Researcher: The site on our target, a reverse transcriptase zinc-binding domain-containing protein from Brassica, mixes tryptophans and other greasy side chains with arginines and a partly polar loop. How does a 67-residue, two-helix minibinder cover the greasy parts while satisfying the polar groups beside them?

The target sequence is MVNGTDCHGFSSAKTWDSLRPRSTIKPWASSIWFKGSVPKHAFTMWVANLNRLPTKDRLLSWGLNIQPSCCLCTTHPESRDHLFISCGYAEFIWHHILAKLHRSHLFYSWSELMSWIRRTTTASPTLKMLATQVTVYNIWKQRNNCLHNGTYLPPQTIVKLIDREVRNVITGRKGRKRFQNVMSQWLS

The starting binder is MTKEEIIEKLIEIKEKAEKEYNETFESFAEEYDKNKGKTKKSDKEAFDKAKRLYFLIKDIEKILKEL

Computed backbone of the complex, before any changes:
Amino acid sequence: MVNGTDCHGFSSAKTWDSLRPRSTIKPWASSIWFKGSVPKHAFTMWVANLNRLPTKDRLLSWGLNIQPSCCLCTTHPESRDHLFISCGYAEFIWHHILAKLHRSHLFYSWSELMSWIRRTTTASPTLKMLATQVTVYNIWKQRNNCLHNGTYLPPQTIVKLIDREVRNVITGRKGRKRFQNVMSQWLS
Amino acid sequence: MTKEEIIEKLIEIKEKAEKEYNETFESFAEEYDKNKGKTKKSDKEAFDKAKRLYFLIKDIEKILKEL
């Protein structure tokens, strides 16, 4: 032990941890930005987590005269948590995506999704964040296509698009340490 | 410069970066609401700035952990 003190052992790491102020960055920030993320996916995830996407509940609150129902399921009002979590369309997609991430249960809420991303599980954190962001992005994209262009793709097609996009992102980053073994996890 | 002085300076830089990150986030949220969710060039610039600040903060945290 070099330069230990008689009073109590001192190390820079321990002193730093004890004396540093608490971080003012909200913990969910680590689910938004990771090295290697795709900007459009991360942007959509950031806006979604802030609950600032222009979902129909928000459009109605701004005074637009529109039908409140989700255009993907047609049976429930659209909100962020409906669109991405409880909608049958989203549940079908998540069922297939979460199976690849070693999770058998659907989320009950957006908050649970965000907690799961940060929690240690058998799926790598990079893969959880990548797959989540691609999934959220593609549900939002299909919702907009449905609402604005009248185009409906069945959720089975969206699962295939997500799979392809996840593979493409991983392939383009295979030389990075953070992405080691991520493809093998996705394909297993 | 002593290890303690380096640590103090890094903490100062991190705290300033965190303040600026939070201010960028709050300004983005206000402007995005005013635009009723229509993405503007300035929204992407704010997002990019927040991203740079986030990674600066994380890099500093990594250095501090190793000191």
């Amino acid at each position: 032990m070099v330069n230990g003190t008689d009073c109590h052992g001192f190390s820079s790491a321990k002193t730093w941890d004890s004396l540093r102020p608490r971080s003012t960055i909200k913990p969910w920030a680590s689910s938004i930005w990771f090295k290697g993320s795709v900007p459009k996916h991360a942007f959509t995830m950031w806006v979604a987590n802030l609950n600032r996407l222009p979902t129909k509940d928000r459009l109605l609150s701004w005074g637009l005269n529109i039908q409140p129902s989700c255009c993907l399921c047609t049976t429930h009002p659209e909100s962020r948590d409906h669109l991405f979590i409880s909608c049958g369309y989203a549940e079908f997609i998540w069922h297939h995506i979460l199976a690849k991430l070693h999770r058998s249960h659907l989320f009950y809420s957006w908050s649970e999704l965000m907690s799961w991303i940060r929690r240690t599980t058998t799926a790598s954190p990079t893969l959880k964040m990548l797959a989540t962001q691609v999934t959220v992005y593609n549900i939002w994209k299909q919702r907009n296509n449905c609402l604005h262009n009248g185009t409906y793709l069945p959720p089975q097609t969206i699962v295939k698009l997500i799979d392809r996009e996840v593979r493409n992102v991983i392939t383009g980053r295979k030389g990075r340490k953070r992405f080691q073994n991520v493809m093998s996890q996705w394909l297993s | 410069m002593t290890k303690e002085e380096i640590i103090e300076k890094l903490i100062e830089i991190k705290e300033k970066a965190e303040k600026e990150y939070n201010e960028t986030f709050e300004s983005f949220a206000e402007e995005y609401d005013k635009n009723k969710g229509k993405t503007k060039k300035s929204d992407k610039e704010a997002f990019d700035k927040a991203k740079r600040l986030y990674f600066l903060i994380k890099d500093i945290e990594k250095i501090l952990k190793e000191l």

Modeller: Every structure and outcome here is computed rather than measured. The binder's first helix runs past the target's P21 to I25 loop and on toward its W46, R52 and R58. The second helix lies against the target's W33 and F43. Each edit is made to the binder and compared with the working design, the best one so far.

Researcher: The first round is E18P. In the first helix, E18 hydrogen-bonds to the target's S23 and rests against its I25. True or false: this edit is predicted to favor binding.

Modeller: False; it is predicted to disfavor binding strongly. The variant has no reliable bound arrangement. Proline removes the carboxylate and lacks the backbone NH that a helix needs, and either could matter.

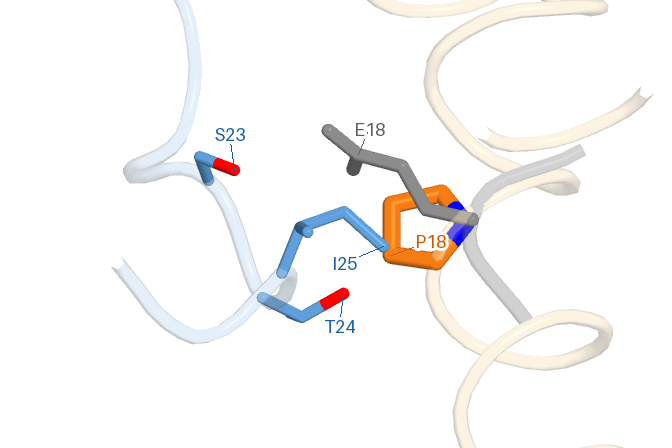
E18P is overlaid on the earlier pose near the target's S23, T24 and I25, with the old side chain gray, the new one orange and target residues blue. Only one of the repeated predictions is pictured each time, with dashes for its possible hydrogen bonds; only those that persist from model to model count as bonds in the text.

Researcher: A29, in the first helix, only grazes the target's R52. Is A29V expected to outperform the working design?

Modeller: No, it is expected to underperform badly, and its position on the target becomes uncertain. Valine is bulkier and less suited to a helix than alanine, so crowding or helix strain is plausible.

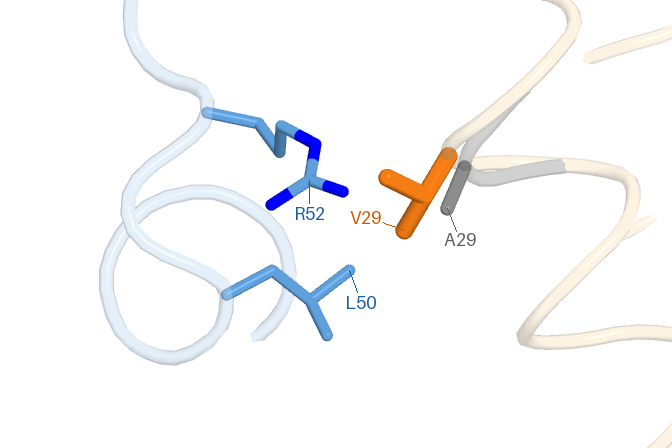
A29V is overlaid on the earlier pose beside the target's L50 and R52.

Researcher: On the second helix, K51 lies against the target's W33. How does K51E affect the predicted favourability of binding?

Modeller: It goes down sharply, with no convincing complex. Lysine can lay its carbon chain and positive charge against a tryptophan ring, whereas a shorter, negative glutamate probably suits that ring poorly.

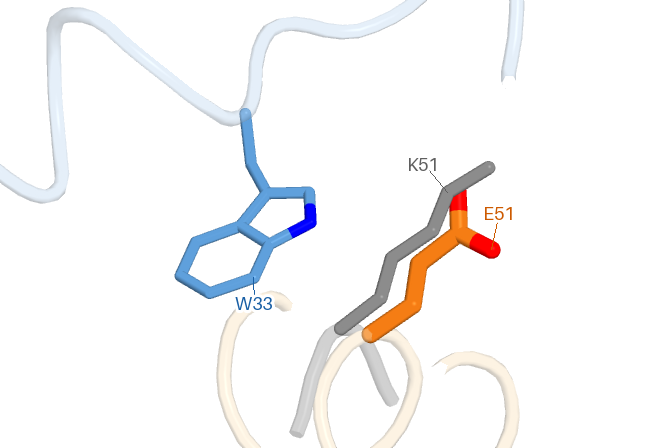
K51E is overlaid on the earlier pose next to the target's W33.

Researcher: I7, early in the first helix, has no consistent contact with the target. True or false: I7K would help binding in the model.

Modeller: False; modelled binding is much worse, and the binder finds no dependable placement. Target contacts don't explain this. The isoleucine may help hold the binder's own helices together.

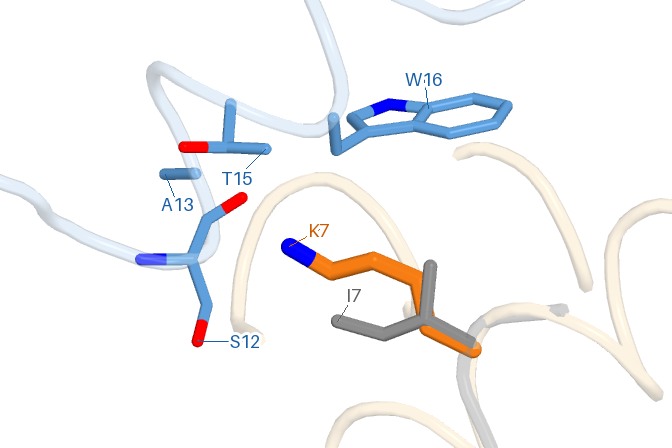
I7K is overlaid on the earlier pose near the target's S12, A13, T15 and W16.

Researcher: F55, in the second helix, touches the target's W33, F34 and K35. Does F55Y come out ahead in predicted binding?

Modeller: No, they perform alike, so we keep phenylalanine. Tyrosine retains the target's W33 and K35 but loses F34. Elsewhere, binder F47 reaches the target's I32, and binder E18 loses its hydrogen bond to the target's S23. The position seems to have room for a hydroxyl without profiting from it.

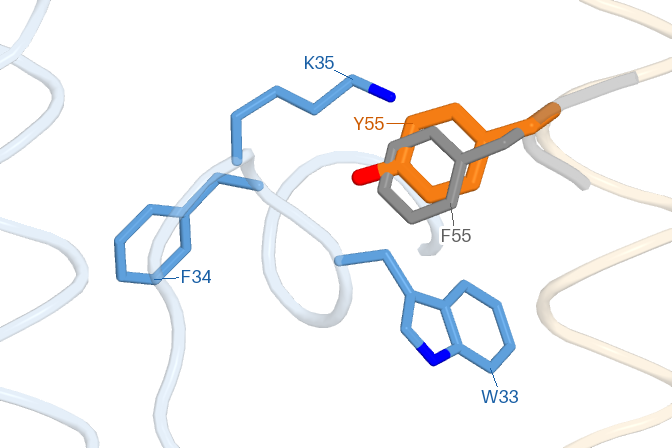
F55Y is shown with the target's W33, F34 and K35.

Researcher: Back to E18, which meets the target's S23 and I25. What does E18Q do to the computed favourability of binding?

Modeller: It falls steeply, and no trustworthy pose emerges. Glutamine has nearly the same shape and is comfortable in a helix, so together with the proline result this suggests the carboxylate matters. The bond to the target's S23 is unlikely to be the whole reason, since F55Y loses it without penalty.

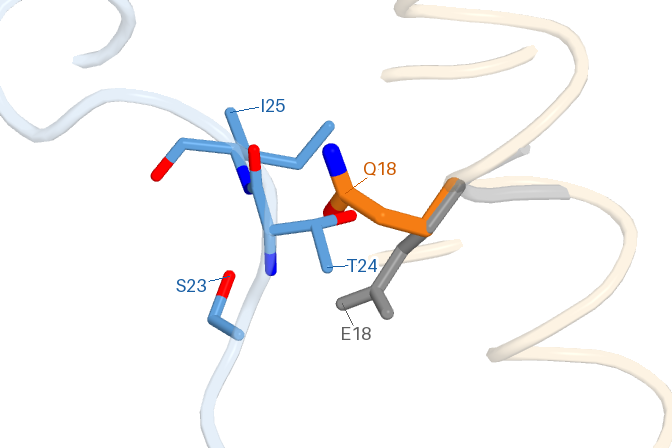
E18Q is overlaid on the earlier pose beside the target's S23, T24 and I25.

Researcher: A46, in the second helix, just brushes the target's W46. True or false: A46E is predicted to improve binding.

Modeller: False; predicted binding is worse. The glutamate also makes only marginal contact, while binder Y21 switches from resting on the target's W33 to hydrogen-bonding with it. A charge near this aromatic patch may be unwelcome, but the contacts give no clear cause.

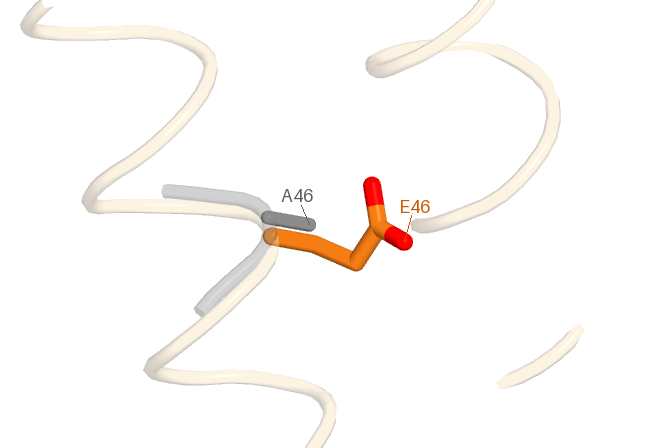
A46E is shown with no target residue close enough to be drawn.

Researcher: I7 again, still without a regular partner on the target. Is I7V expected to beat the working design?

Modeller: No, it is expected to do far worse, with the binding mode left unresolved. Valine is still hydrophobic, so charge alone cannot explain both edits here. The binder may need isoleucine's particular size and shape, though that is an inference.

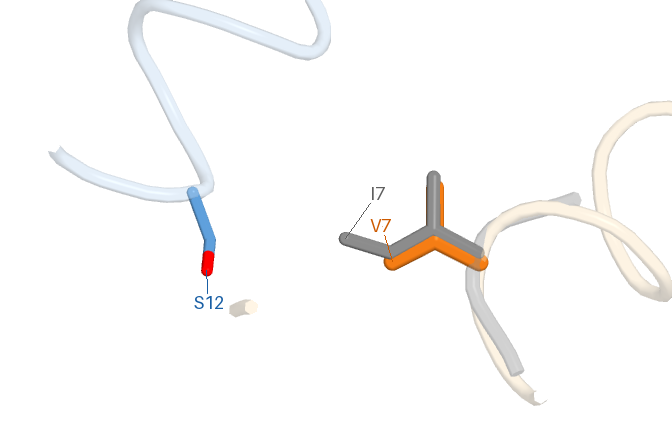
I7V is overlaid on the earlier pose near the target's S12.

Researcher: E15, in the first helix, sits against the target's P21. How does predicted binding respond to E15M?

Modeller: It becomes much less favourable, and the complex is no longer well defined. Methionine might seem a natural neighbor for proline, so that contact doesn't explain the loss. The glutamate may support the helix or complement the target's positive charge.

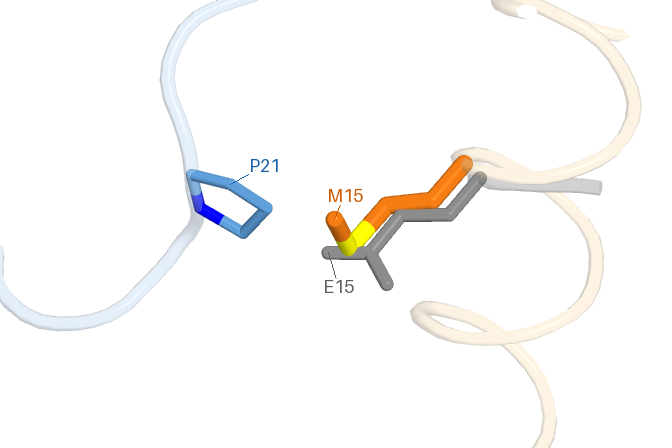
E15M is overlaid on the earlier pose next to the target's P21.

Researcher: K3, near the binder's N-terminus, makes no lasting target contact. True or false: K3T would favor binding in the model.

Modeller: False; modelled binding is essentially unaffected, and the edit is not kept. Threonine doesn't engage the target either, as expected for a position outside the interface.

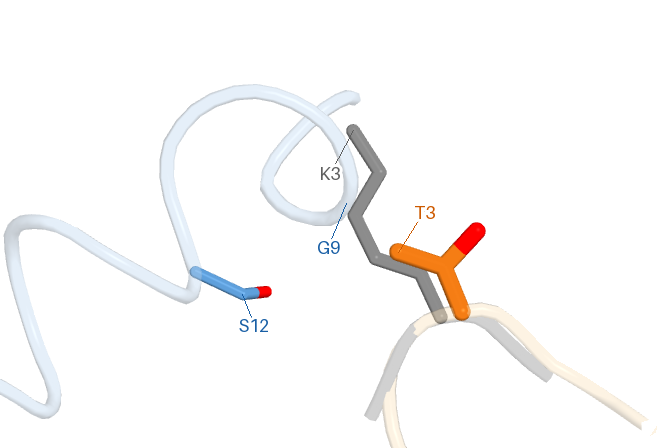
K3T is shown near the target's G9 and S12.

Researcher: Now F55H, replacing the ring that touches the target's W33, F34 and K35. Is it predicted to outperform the working design?

Modeller: No, they perform about equally, so the starting sequence remains the working design. Histidine keeps only the contact with the target's W33, and binder F25 loses touch with the target's W46. As with tyrosine, the phenylalanine's wider reach appears dispensable.

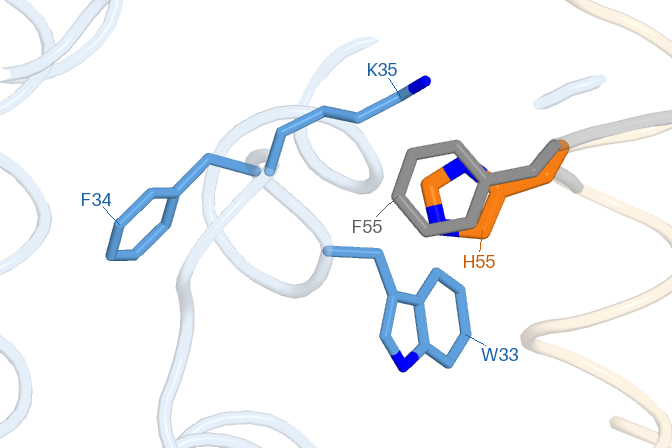
F55H is shown with the target's W33, F34 and K35.

Researcher: Y32, late in the first helix, leans on the target's V47 and R52. How does Y32N change the computed favourability of binding?

Modeller: It goes up greatly, and Y32N enters the working design. Asparagine gives up the target's V47, stays against R52 and adds a hydrogen bond to R58. Binder F28 trades the target's F43 for R52, while binder D33 and A50 lose packing against the target's R52 and W46, respectively. A compact amide probably suits these arginines better than a bulky ring, since its carbonyl can accept a hydrogen bond at close range.

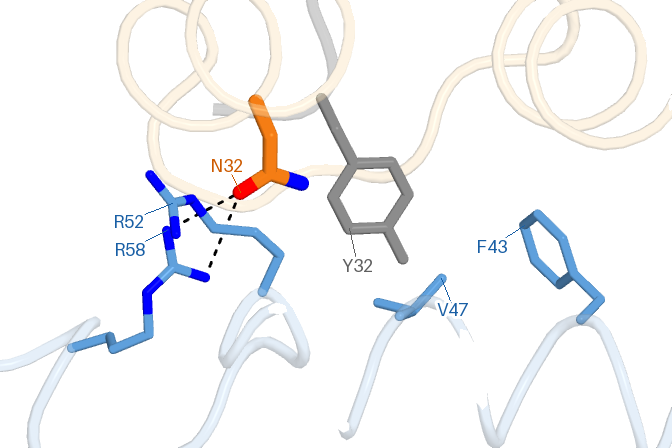
Y32N is shown with the target's F43, V47, R52 and R58.

Researcher: Take F55H again, now with N32 in place and F55 still touching the target's W33, F34 and K35. True or false: it is predicted to favor binding.

Modeller: True; predicted binding improves, and H55 is carried forward. Histidine now only skims the target's W33. Binder I7 loses a contact it had acquired with the target's W16, and binder I11 and E15 leave the target's P21. These losses don't explain the gain. The same edit was neutral before, so its value appears to depend on the rest of the binder.

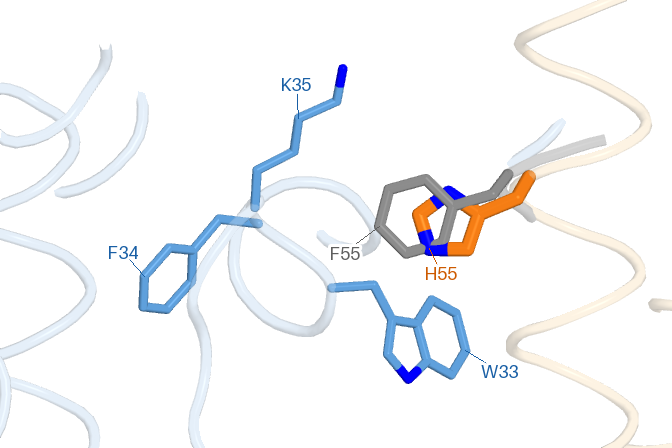
F55H is shown in the N32 design with the target's W33, F34 and K35.

Researcher: K51 still lies along the target's W33. Does K51S outperform the working design in the predictions?

Modeller: No, it underperforms by a wide margin and has no credible docked position. Serine adds no negative charge, yet it fares poorly just as glutamate does. That points to the loss of lysine itself, whether its length, its charge or both.

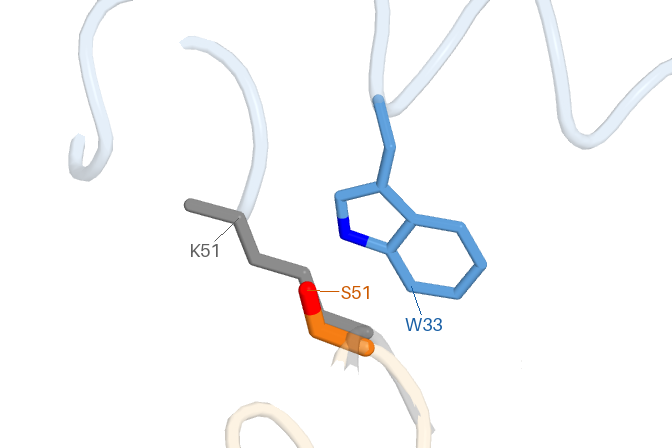
K51S is overlaid on the earlier pose next to the target's W33.

Researcher: F28, in the first helix, nestles against the target's W46, V47, L50 and R52. What does F28W do to predicted favourability?

Modeller: It goes down. The tryptophan touches the same residues. Binder I11 and F25 regain the target's P21 and L50, respectively, and binder N22 hydrogen-bonds to the target's T24, so added contacts need not mean a better design. The larger ring may fit less comfortably, although the contacts don't show why.

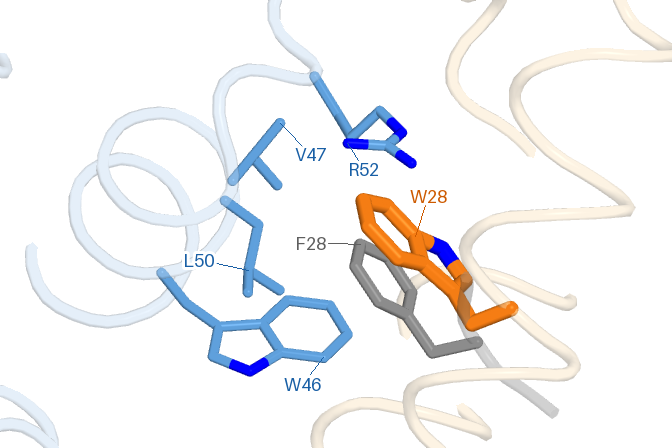
F28W is shown with the target's W46, V47, L50 and R52.

Researcher: D43, early in the second helix, rests against the target's F43. True or false: D43K is expected to strengthen binding.

Modeller: False; it is expected to weaken binding greatly, leaving the pose in doubt. Lysine suits the target's W33, but that evidently doesn't extend to every aromatic neighbor. Aspartate may stabilize the start of this helix, or the reversed charge may be repelled by the target's basic residues.

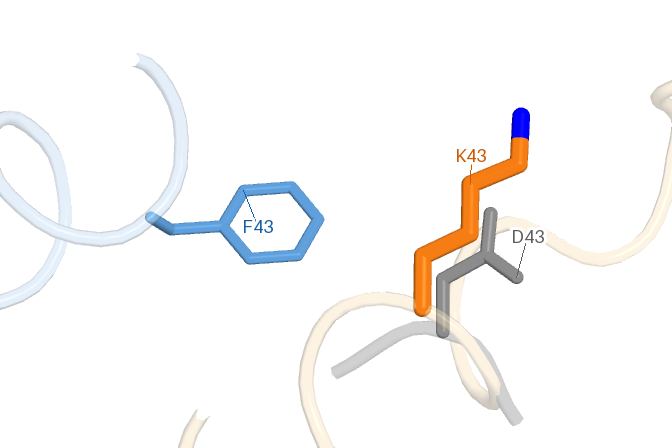
D43K is overlaid on the earlier pose beside the target's F43.

Researcher: F25, in the first helix, contacts the target's W28 and W46. Is F25Q predicted to outperform the working design?

Modeller: Yes, it outperforms, and the edit is kept. Glutamine leaves the target's W28 but stays against W46 and hydrogen-bonds to it. Binder E18 and N22 gain hydrogen bonds to the target's T24, the latter to its backbone. E18 also settles against the target's I25, while binder T39 loses the target's F43. Tryptophan has a polar NH as well as a greasy face, and glutamine can plausibly serve both, though the better fit along the loop may also contribute.

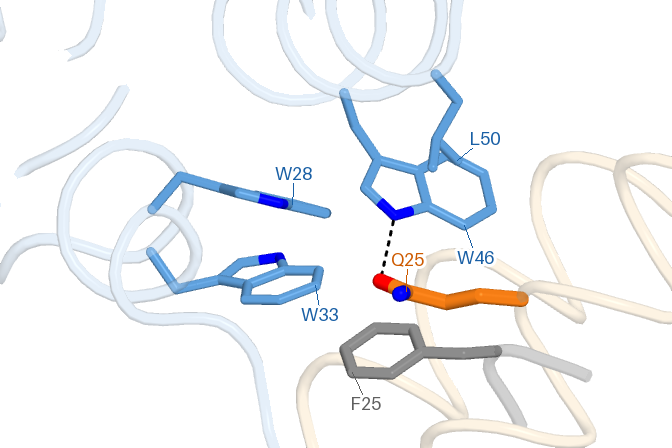
F25Q is shown with the target's W28, W33, W46 and L50.

Researcher: Which design is best overall?

Modeller: The one carrying F25Q+Y32N+F55H. It is predicted to bind far better than the start, and its modelled interface is confident.

Its sequence is MTKEEIIEKLIEIKEKAEKEYNETQESFAEENDKNKGKTKKSDKEAFDKAKRLYHLIKDIEKILKEL

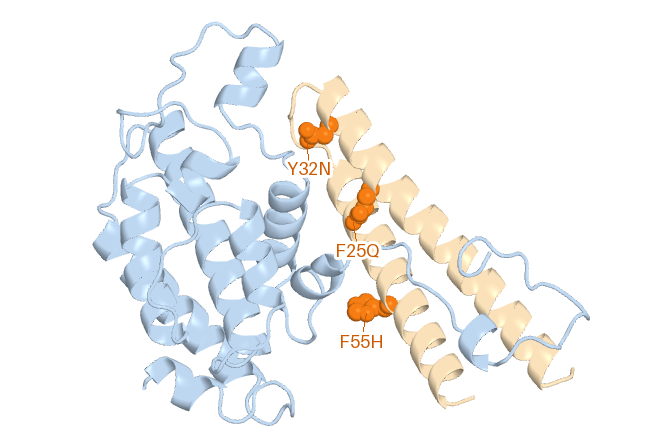
The final complex has the target in pale blue, the binder in pale orange and the side chains that differ from the start as orange spheres.

Researcher: So what does this target want from a binder?

Modeller: The predictions favor an aromatic core with well-placed polar side chains around it. Binder F28 covers the target's W46, V47 and L50, and does better than tryptophan. Binder Y21, F47 and Y54 gather around the target's W33, though none was varied, and that ring also favors lysine at binder position 51.

For polar partners, the predictions favor binder Q25 at the target's W46, E18 at the loop around its T24, and a small amide at binder position 32 facing its arginines, where binder D33 also forms salt bridges. Binder position 55 accepts several rings, with histidine preferred once N32 is present.

They argue against proline or glutamine at binder position 18, valine at 29, glutamate at 46, and replacing K51 with a short or acidic side chain. They also favor keeping the binder's I7, E15 and D43, which appear to matter more than their target contacts suggest.